# Mutating a nanobody against Selenomonas GpW

The target is the GpW protein from Selenomonas.

Target sequence: MARTVTTVQARLELYYEAERRILAGAQSYTIGNRQLTRANLAEIRKTISQLEDELEALMGKSRGISKRVVFMG

Starting nanobody, numbered sequentially along the chain: QVQLQESGGGLVQPGGSLRLSCAASGRIPSNNAMSWFRQAPGKEREFVATAASNGEPPFYADSVQGRFTVSRDNAKNTVYLQMNSLKPEDTAVYYCAIVQYSRRLGLSRYWGQGTQVTVSS

Computed backbone of the complex, before any changes:
């Protein structure tokens, strides 16, 4: 599957929801055929960070500069 | 700040059609993606479709491919979901979401309140 704005955004929102539900006390959250639990929270957060970087690169059309723009005060 | 307002939900018979709309208001950068998700009672929220502002082809979940069409009017910051050949399993609250990027803020995301779609005889 091609990595595009639409596909990356869809996956990112599912992972955000997984994190939110687990932190709010849900026992698990399922994405595709995989059931995620509190034991997966570190992996969920890592995946969110990777998808955010990917989406920023796709939308900003610049990988390195995207990461720095938010922090240039 | 961004507000999303869904509309067009309702009760429909199996095989019927509905068209949902979601209007985004507030400060909407030109670079964004608007999506539809749905959640049936007792089930997890599932992805339905996404349309980006940049002209990419829309992306659909397998369960709705060929039956639903997402489109957008960039001038109005509005996304539509045309739902055809509706089935009882399409019954859910349908949510609109937007993700947007600006150099100043990076990514930001907003969700709407949802609109109910009920498919039953």
């Amino acid at each position: 599957m091609a990595r595009t704005v639409t596909t990356v955004q869809a996956r990112l929102e599912l992972y955000y929801e997984a994190e939110r539900r687990i932190l709010a006390g849900a026992q698990s959250y399922t994405i595709g055929n995989r059931q995620l639990t509190r034991a997966n929270l570190a992996e969920i957060r890592k995946t969110i960070s990777q998808l955010e970087d990917e989406l920023e690169a796709l939308m900003g059309k610049s990988r390195g500069i995207s990461k720095r723009v938010v922090f240039m005060g | 700040q961004v507000q999303l307002q869904e509309s067009g939900g309702g009760l429909v018979q199996p095989g019927g059609s509905l068209r949902l709309s979601c209007a985004a208001s507030g400060r909407i950068p030109s670079n964004n993606a608007m999506s539809w998700f749905r959640q049936a009672p007792g089930k997890e929220r599932e992805f339905v479709a996404t349309a980006a502002s940049n002209g990419e082809p829309p992306f659909y979940a397998d369960s709705v491919q060929g039956r639903f069409t997402v489109s957008r009017d960039n001038a109005k910051n509005t996304v539509y979901l045309q739902m055809n050949s509706l089935k009882p399993e399409d019954t859910a609250v349908y949510y609109c979401a937007i993700v947007q990027y600006s150099r100043r803020l990076g990514l930001s995301r907003y969700w709407g309140q949802g609109t109910q779609v009920t498919v039953s005889s």

All structures and binding outcomes here are computed predictions, not experimental measurements.

## Step 1: alanine 33 to leucine

With leucine at this CDR1 position, predicted affinity is higher than for the starting design. Alanine only grazes the target's Val5 and Met59, whereas leucine packs against both and also reaches Thr6, Gln9 and Leu55. The longer hydrophobic side chain probably fills space that a methyl group leaves open. This design becomes the reference, on which further mutations are made.

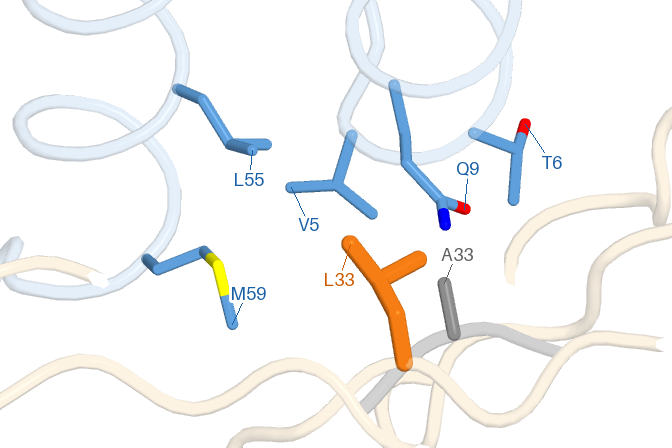
Alanine 33 to leucine, with the old side chain in gray, the new one in orange, and target Val5, Thr6, Gln9, Leu55 and Met59 in blue. Each close-up shows one of several predicted models, with close polar atoms joined by dashes; only those that persist from model to model count as bonds in the text.

## Step 2: serine 35 to arginine, glycine 106 to aspartate

Changing CDR1 and CDR3 together gives a large predicted loss, so the reference stays. The nanobody's Ser35 hydrogen-bonds to target Gln9, and its Gly106 lies at the edge of target Glu56. The variant has no reliable binding pose. Arginine may be too long for the serine's place, or aspartate may repel the glutamate.

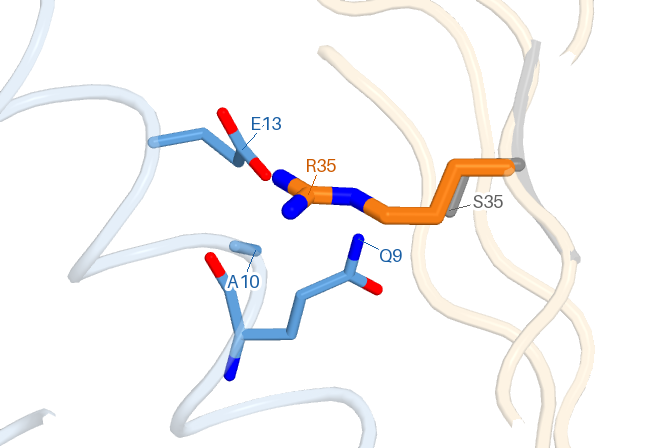
Serine 35 to arginine, overlaid on the earlier pose, with target Gln9, Ala10 and Glu13.

## Step 3: tyrosine 101 to isoleucine, leucine 105 to arginine

These two CDR3 mutations make predicted binding stronger. Tyrosine lies against the target's Glu56, Met59 and Gly60. Isoleucine keeps Glu56 and Met59 but trades Gly60 for Glu52 and Leu55, suggesting that a compact aliphatic group fits this helix better. Nearby, the nanobody's Leu107 moves from target Leu55 and Glu56 to Leu12 and Tyr16. Position 105 has no consistent contact before or after. Both mutations enter the reference.

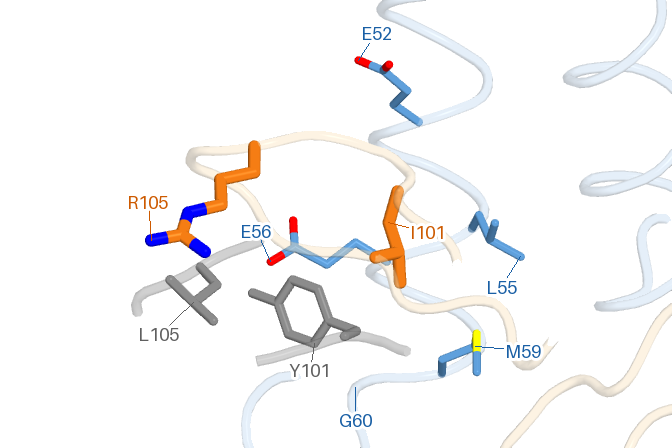
Tyrosine 101 to isoleucine and leucine 105 to arginine, with target Glu52, Leu55, Glu56, Met59 and Gly60.

## Step 4: asparagine 31 to tryptophan

Predicted affinity is much lower with tryptophan in CDR1, and it is not kept. Asparagine donates a hydrogen bond to the backbone of target Met59. With tryptophan the complex cannot be placed with confidence, perhaps because the indole ring is too bulky beside the end of that helix.

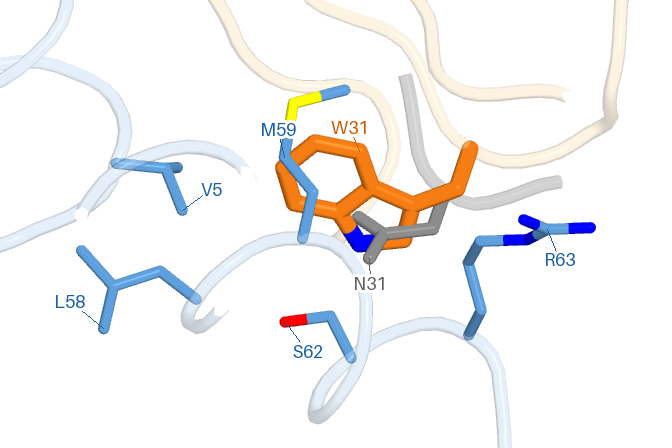
Asparagine 31 to tryptophan, with target Val5, Leu58, Met59, Ser62 and Arg63.

## Step 5: valine 99 to methionine

Methionine at this CDR3 position leaves predicted binding about the same. Valine packs on target Gln9, while methionine brushes Gln9, Leu12, Tyr16, Leu55 and others without settling against any. The nanobody's Ile101 also loses target Glu52 and Leu55. The extra reach seems to buy no better fit, and the reference keeps valine.

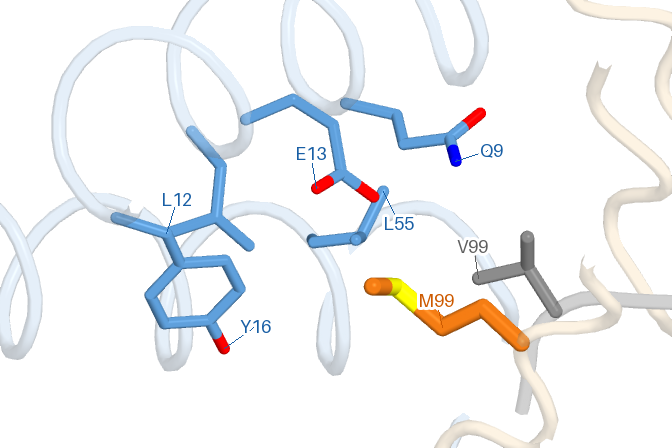
Valine 99 to methionine, with target Gln9, Leu12, Glu13, Tyr16 and Leu55.

## Step 6: valine 99 to phenylalanine, isoleucine 101 to phenylalanine

Two aromatic rings in CDR3 bring a predicted loss. Phe99 adds target Leu12 and Leu55 to its Gln9 contact, but the pose shifts. Phe101 rests on target Glu56 and Lys61, giving up Glu52, Leu55 and Met59, and the nanobody's Leu33 loses Met59 too. The rings may together be too large for this surface. Neither is carried forward.

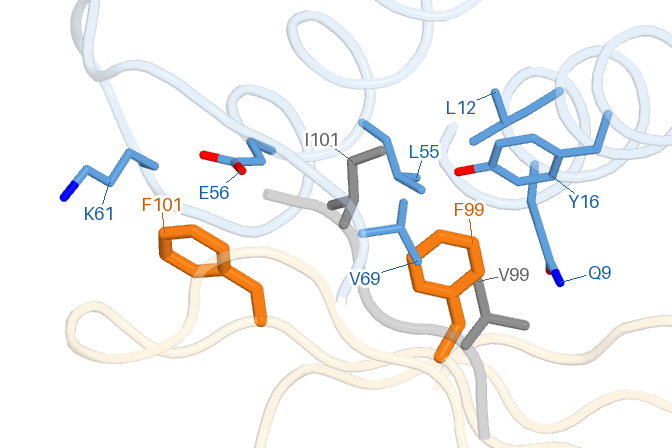
Phenylalanine at 99 and 101, with the old binder overlaid on the new pose and target residues including Gln9, Leu12, Leu55, Glu56 and Lys61.

## Step 7: glutamate 56 to aspartate

Shortening this CDR2 side chain makes little difference to predicted affinity. The nanobody's glutamate hydrogen-bonds to target Thr4 and Thr6 and to the backbone of Val5 and Thr6. In a shifted pose, aspartate keeps the Val5 backbone bond and packs on Thr4 and Val5. The fuller network thus appears dispensable. The reference is unchanged.

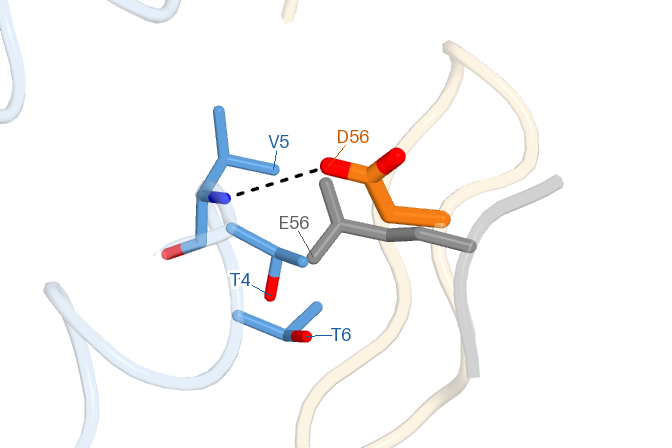
Glutamate 56 to aspartate, with target Thr4, Val5 and Thr6.

## Step 8: proline 58 to leucine, glycine 106 to alanine, leucine 107 to isoleucine

Predicted binding is far weaker with this set, which is dropped. In the reference, Pro58 in CDR2 skims target Thr6 and Gly106 in CDR3 skims Glu52. The nanobody's Leu107 packs on target Leu12 and Tyr16, and its backbone hydrogen-bonds to Tyr16. No dependable pose remains. Each mutation could alter loop shape, so none can be singled out.

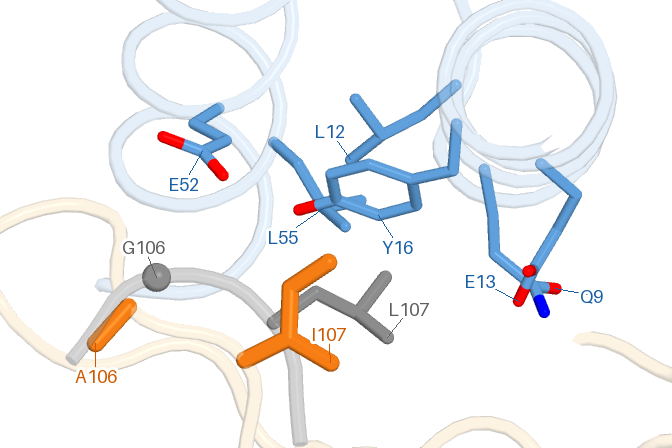
Leucine 107 to isoleucine and glycine 106 to alanine, overlaid on the earlier pose, with target residues including Leu12, Tyr16, Glu52 and Leu55.

## Step 9: isoleucine 101 to tyrosine

Restoring the original CDR3 tyrosine lowers predicted affinity. The ring returns to target Glu56, Met59 and Gly60, leaving Glu52 and Leu55, and the nanobody's Leu107 withdraws from target Leu12 and Tyr16. Because Arg105 is still present, this isolates isoleucine as a real contributor to the predicted gain in step 3. Ile101 stays in the reference.

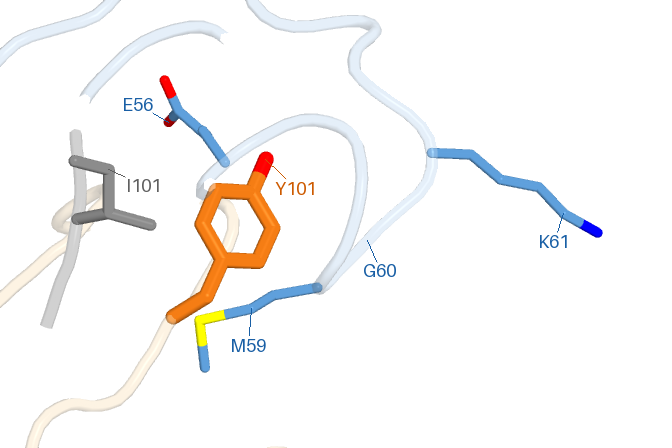
Isoleucine 101 to tyrosine, with the old binder overlaid on the new pose and target Glu56, Met59, Gly60 and Lys61.

## Step 10: threonine 50 to serine

This CDR2 mutation causes a large predicted loss and is discarded. Threonine packs on target Thr6 and Gln9 and hydrogen-bonds to Gln9, while the serine variant finds no convincing pose. Serine still has a hydroxyl, so the missing methyl probably matters, either for packing or for holding the hydroxyl in position.

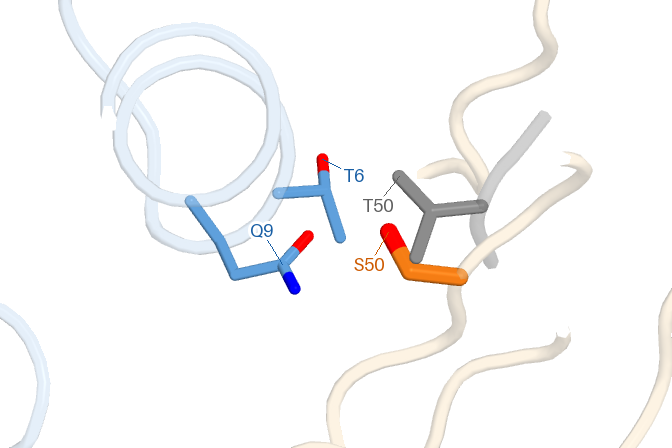
Threonine 50 to serine, with target Thr6 and Gln9.

## Step 11: valine 99 to alanine, leucine 107 to arginine

Predicted affinity falls sharply with this CDR3 pair, and the reference stands. Val99 packs on target Gln9, and Leu107 on target Leu12 and Tyr16. The variant's placement is too uncertain to read contacts from. Alanine may leave a gap, and arginine may put a charge against a largely nonpolar patch, but their effects cannot be separated.

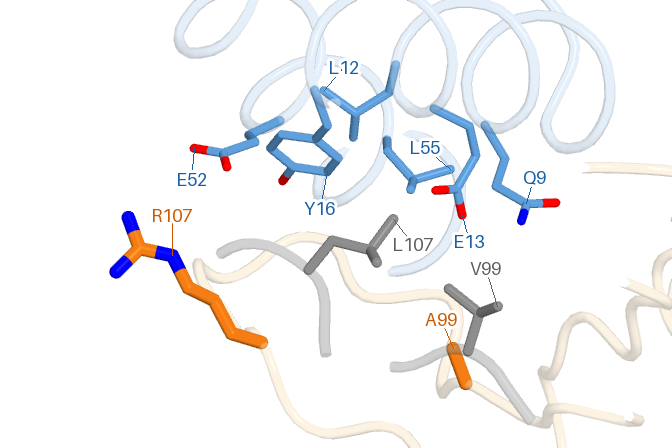
Valine 99 to alanine and leucine 107 to arginine, overlaid on the earlier pose, with target residues including Gln9, Leu12, Glu13 and Tyr16.

## Step 12: proline 58 to glycine

Glycine here in CDR2 gives weaker predicted binding, so proline is retained. Only a marginal contact with target Thr6 disappears, which hardly explains the result. Proline may instead stiffen the loop that faces the target's N-terminal end.

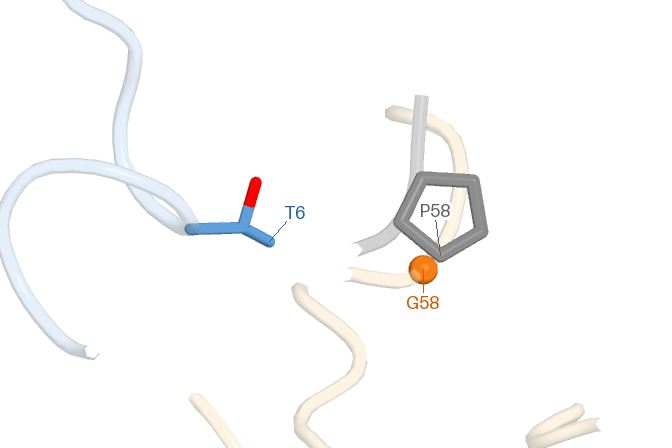
Proline 58 to glycine, with target Thr6.

## Step 13: asparagine 31 to valine, glutamate 56 to aspartate, glutamine 100 to tryptophan

One mutation in each CDR adds up to a predicted gain. Val31 exchanges the hydrogen bond to target Met59 for packing on Met59, Ser62 and Arg63, and the nanobody's Asn54 gains a hydrogen bond to Ser62. Asp56 keeps contact with target Thr4 and the Val5 backbone. Trp100 lightly touches target Met59, where glutamine has no steady contact.

Aspartate alone was neutral in step 7, which points toward valine or tryptophan, though neither is tested alone. All three join the reference.

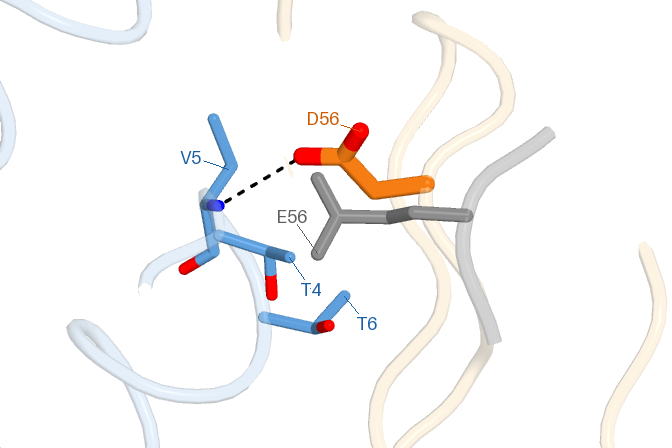
Glutamate 56 to aspartate, with target Thr4, Val5 and Thr6.

## Step 14: proline 57 to lysine, proline 58 to glycine

Replacing both CDR2 prolines leaves predicted affinity much lower, and the pair is not adopted. The backbone of Pro57 hydrogen-bonds to target Thr6, which Pro58 also grazes. No trustworthy pose emerges without them. A looser loop is a plausible cause, in line with step 12, though lysine may have its own cost.

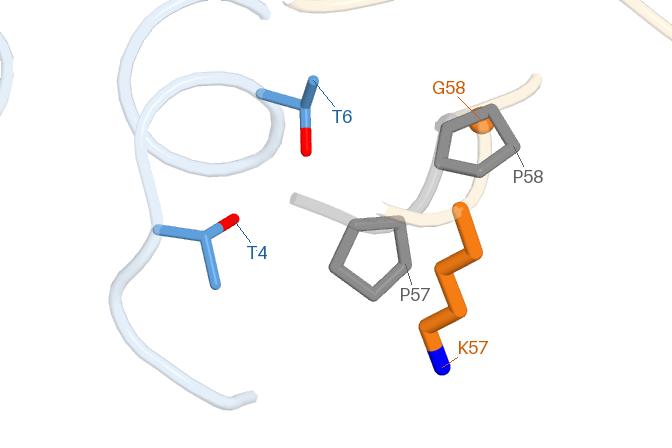
Proline 57 to lysine and proline 58 to glycine, overlaid on the earlier pose, with target Thr4 and Thr6.

## Step 15: leucine 33 to isoleucine, glycine 55 to glutamine, isoleucine 101 to phenylalanine

The result across the three CDRs is a large predicted loss, leaving the reference as it is. Leu33 and Ile101 both pack on target Leu55, while the nanobody's Gly55 has no lasting contact. The variant's pose is unresolved. Reshaping both hydrophobic side chains may spoil their fit, or the CDR2 turn may need its glycine.

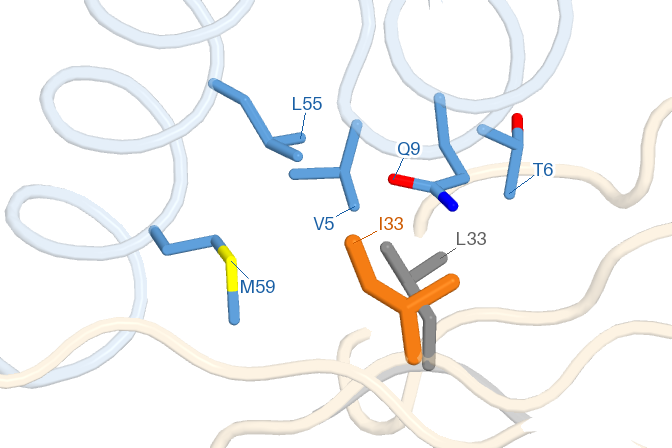
Leucine 33 to isoleucine, with target Val5, Thr6, Gln9, Leu55 and Met59.

## Step 16: alanine 51 to glutamine

With glutamine in CDR2, predicted binding is much weaker, so alanine stays. Alanine only just reaches target Thr6, and the variant has no credible pose. So slight a contact does not account for the drop. The larger polar side chain may disturb the loop next to the nanobody's Thr50.

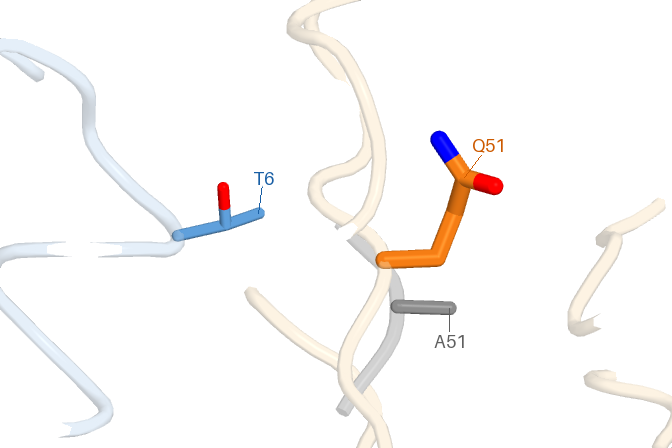
Alanine 51 to glutamine, with target Thr6.

## Step 17: serine 30 to lysine

Predicted affinity is essentially unchanged by this CDR1 mutation. Neither side chain makes steady contact with the target, so the added charge probably faces solvent. The reference keeps serine.

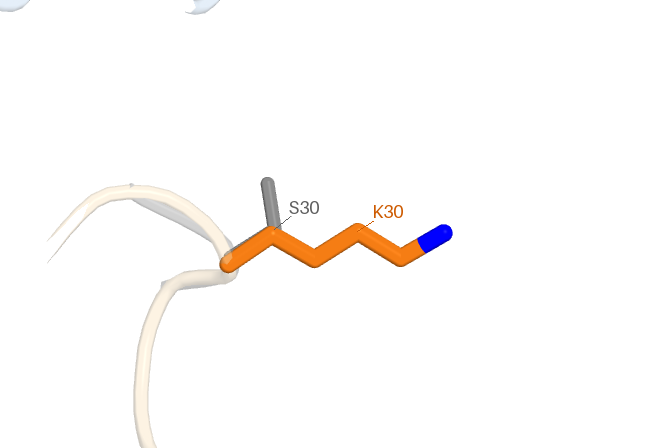
Serine 30 to lysine, with no target residue close enough to draw.

## Step 18: leucine 33 to isoleucine, threonine 50 to lysine, alanine 52 to serine

This CDR1 and CDR2 combination produces a steep predicted loss and is not kept. In the reference, Leu33 and Thr50 both pack on target Thr6 and Gln9, and Ala52 packs on target Val5. The variant cannot be positioned reliably. Lysine seems a poor fit where even serine is costly, but the other mutations may contribute.

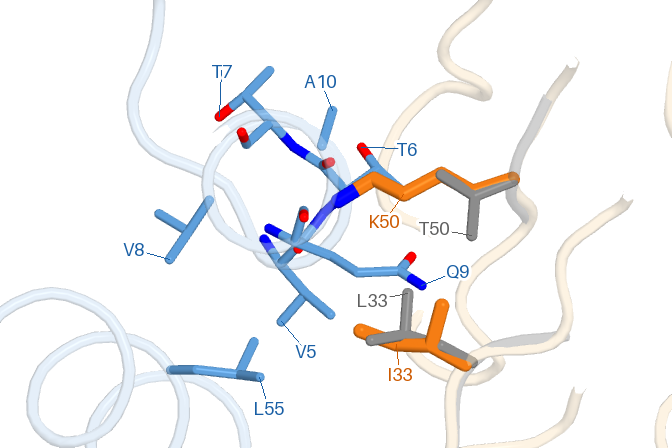
Leucine 33 to isoleucine and threonine 50 to lysine, overlaid on the earlier pose, with target residues including Val5, Thr6, Gln9 and Leu55.

## The final design

The best design is the reference from step 13, carrying Val31, Leu33, Asp56, Trp100, Ile101 and Arg105. Its predicted binding is far stronger than that of the starting nanobody, with moderate confidence in the modelled interface.

Final sequence: QVQLQESGGGLVQPGGSLRLSCAASGRIPSVNLMSWFRQAPGKEREFVATAASNGDPPFYADSVQGRFTVSRDNAKNTVYLQMNSLKPEDTAVYYCAIVWISRRRGLSRYWGQGTQVTVSS

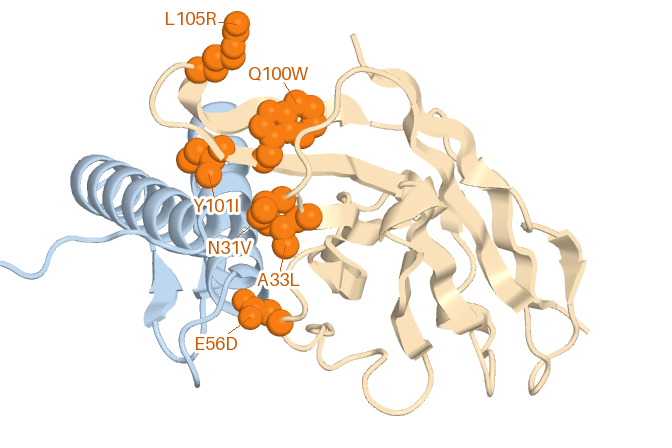
The whole final complex, with the target in pale blue, the nanobody in pale orange, and side chains that differ from the start as orange spheres.

## What GpW wants from a binder

The predictions favor medium-sized aliphatic side chains around the target's Leu55 and Met59. The best-supported choices are the nanobody's Leu33, which also reaches target Val5, Thr6 and Gln9, and Ile101, which also reaches target Glu52 and Glu56. Val31 extends the packing to target Ser62 and Arg63, though its own contribution is unproven.

At target Gln9, the favored designs keep small hydrogen-bonding partners, Ser35 and Thr50, with threonine strongly preferred to serine at 50. In CDR2 they retain Ala51, Pro57 and Pro58, while either acidic residue serves at 56. They also keep the nanobody's Phe37, Phe47 and Phe59 along the target's first helix, and the salt bridge from Arg109 to target Glu13, although no step tests these.

The predictions argue against tryptophan at nanobody position 31, aromatic rings at 101, glutamine at 51 and glycine at 58. Long charged side chains at 35, 50 and 107 also look risky, but appear only alongside other mutations.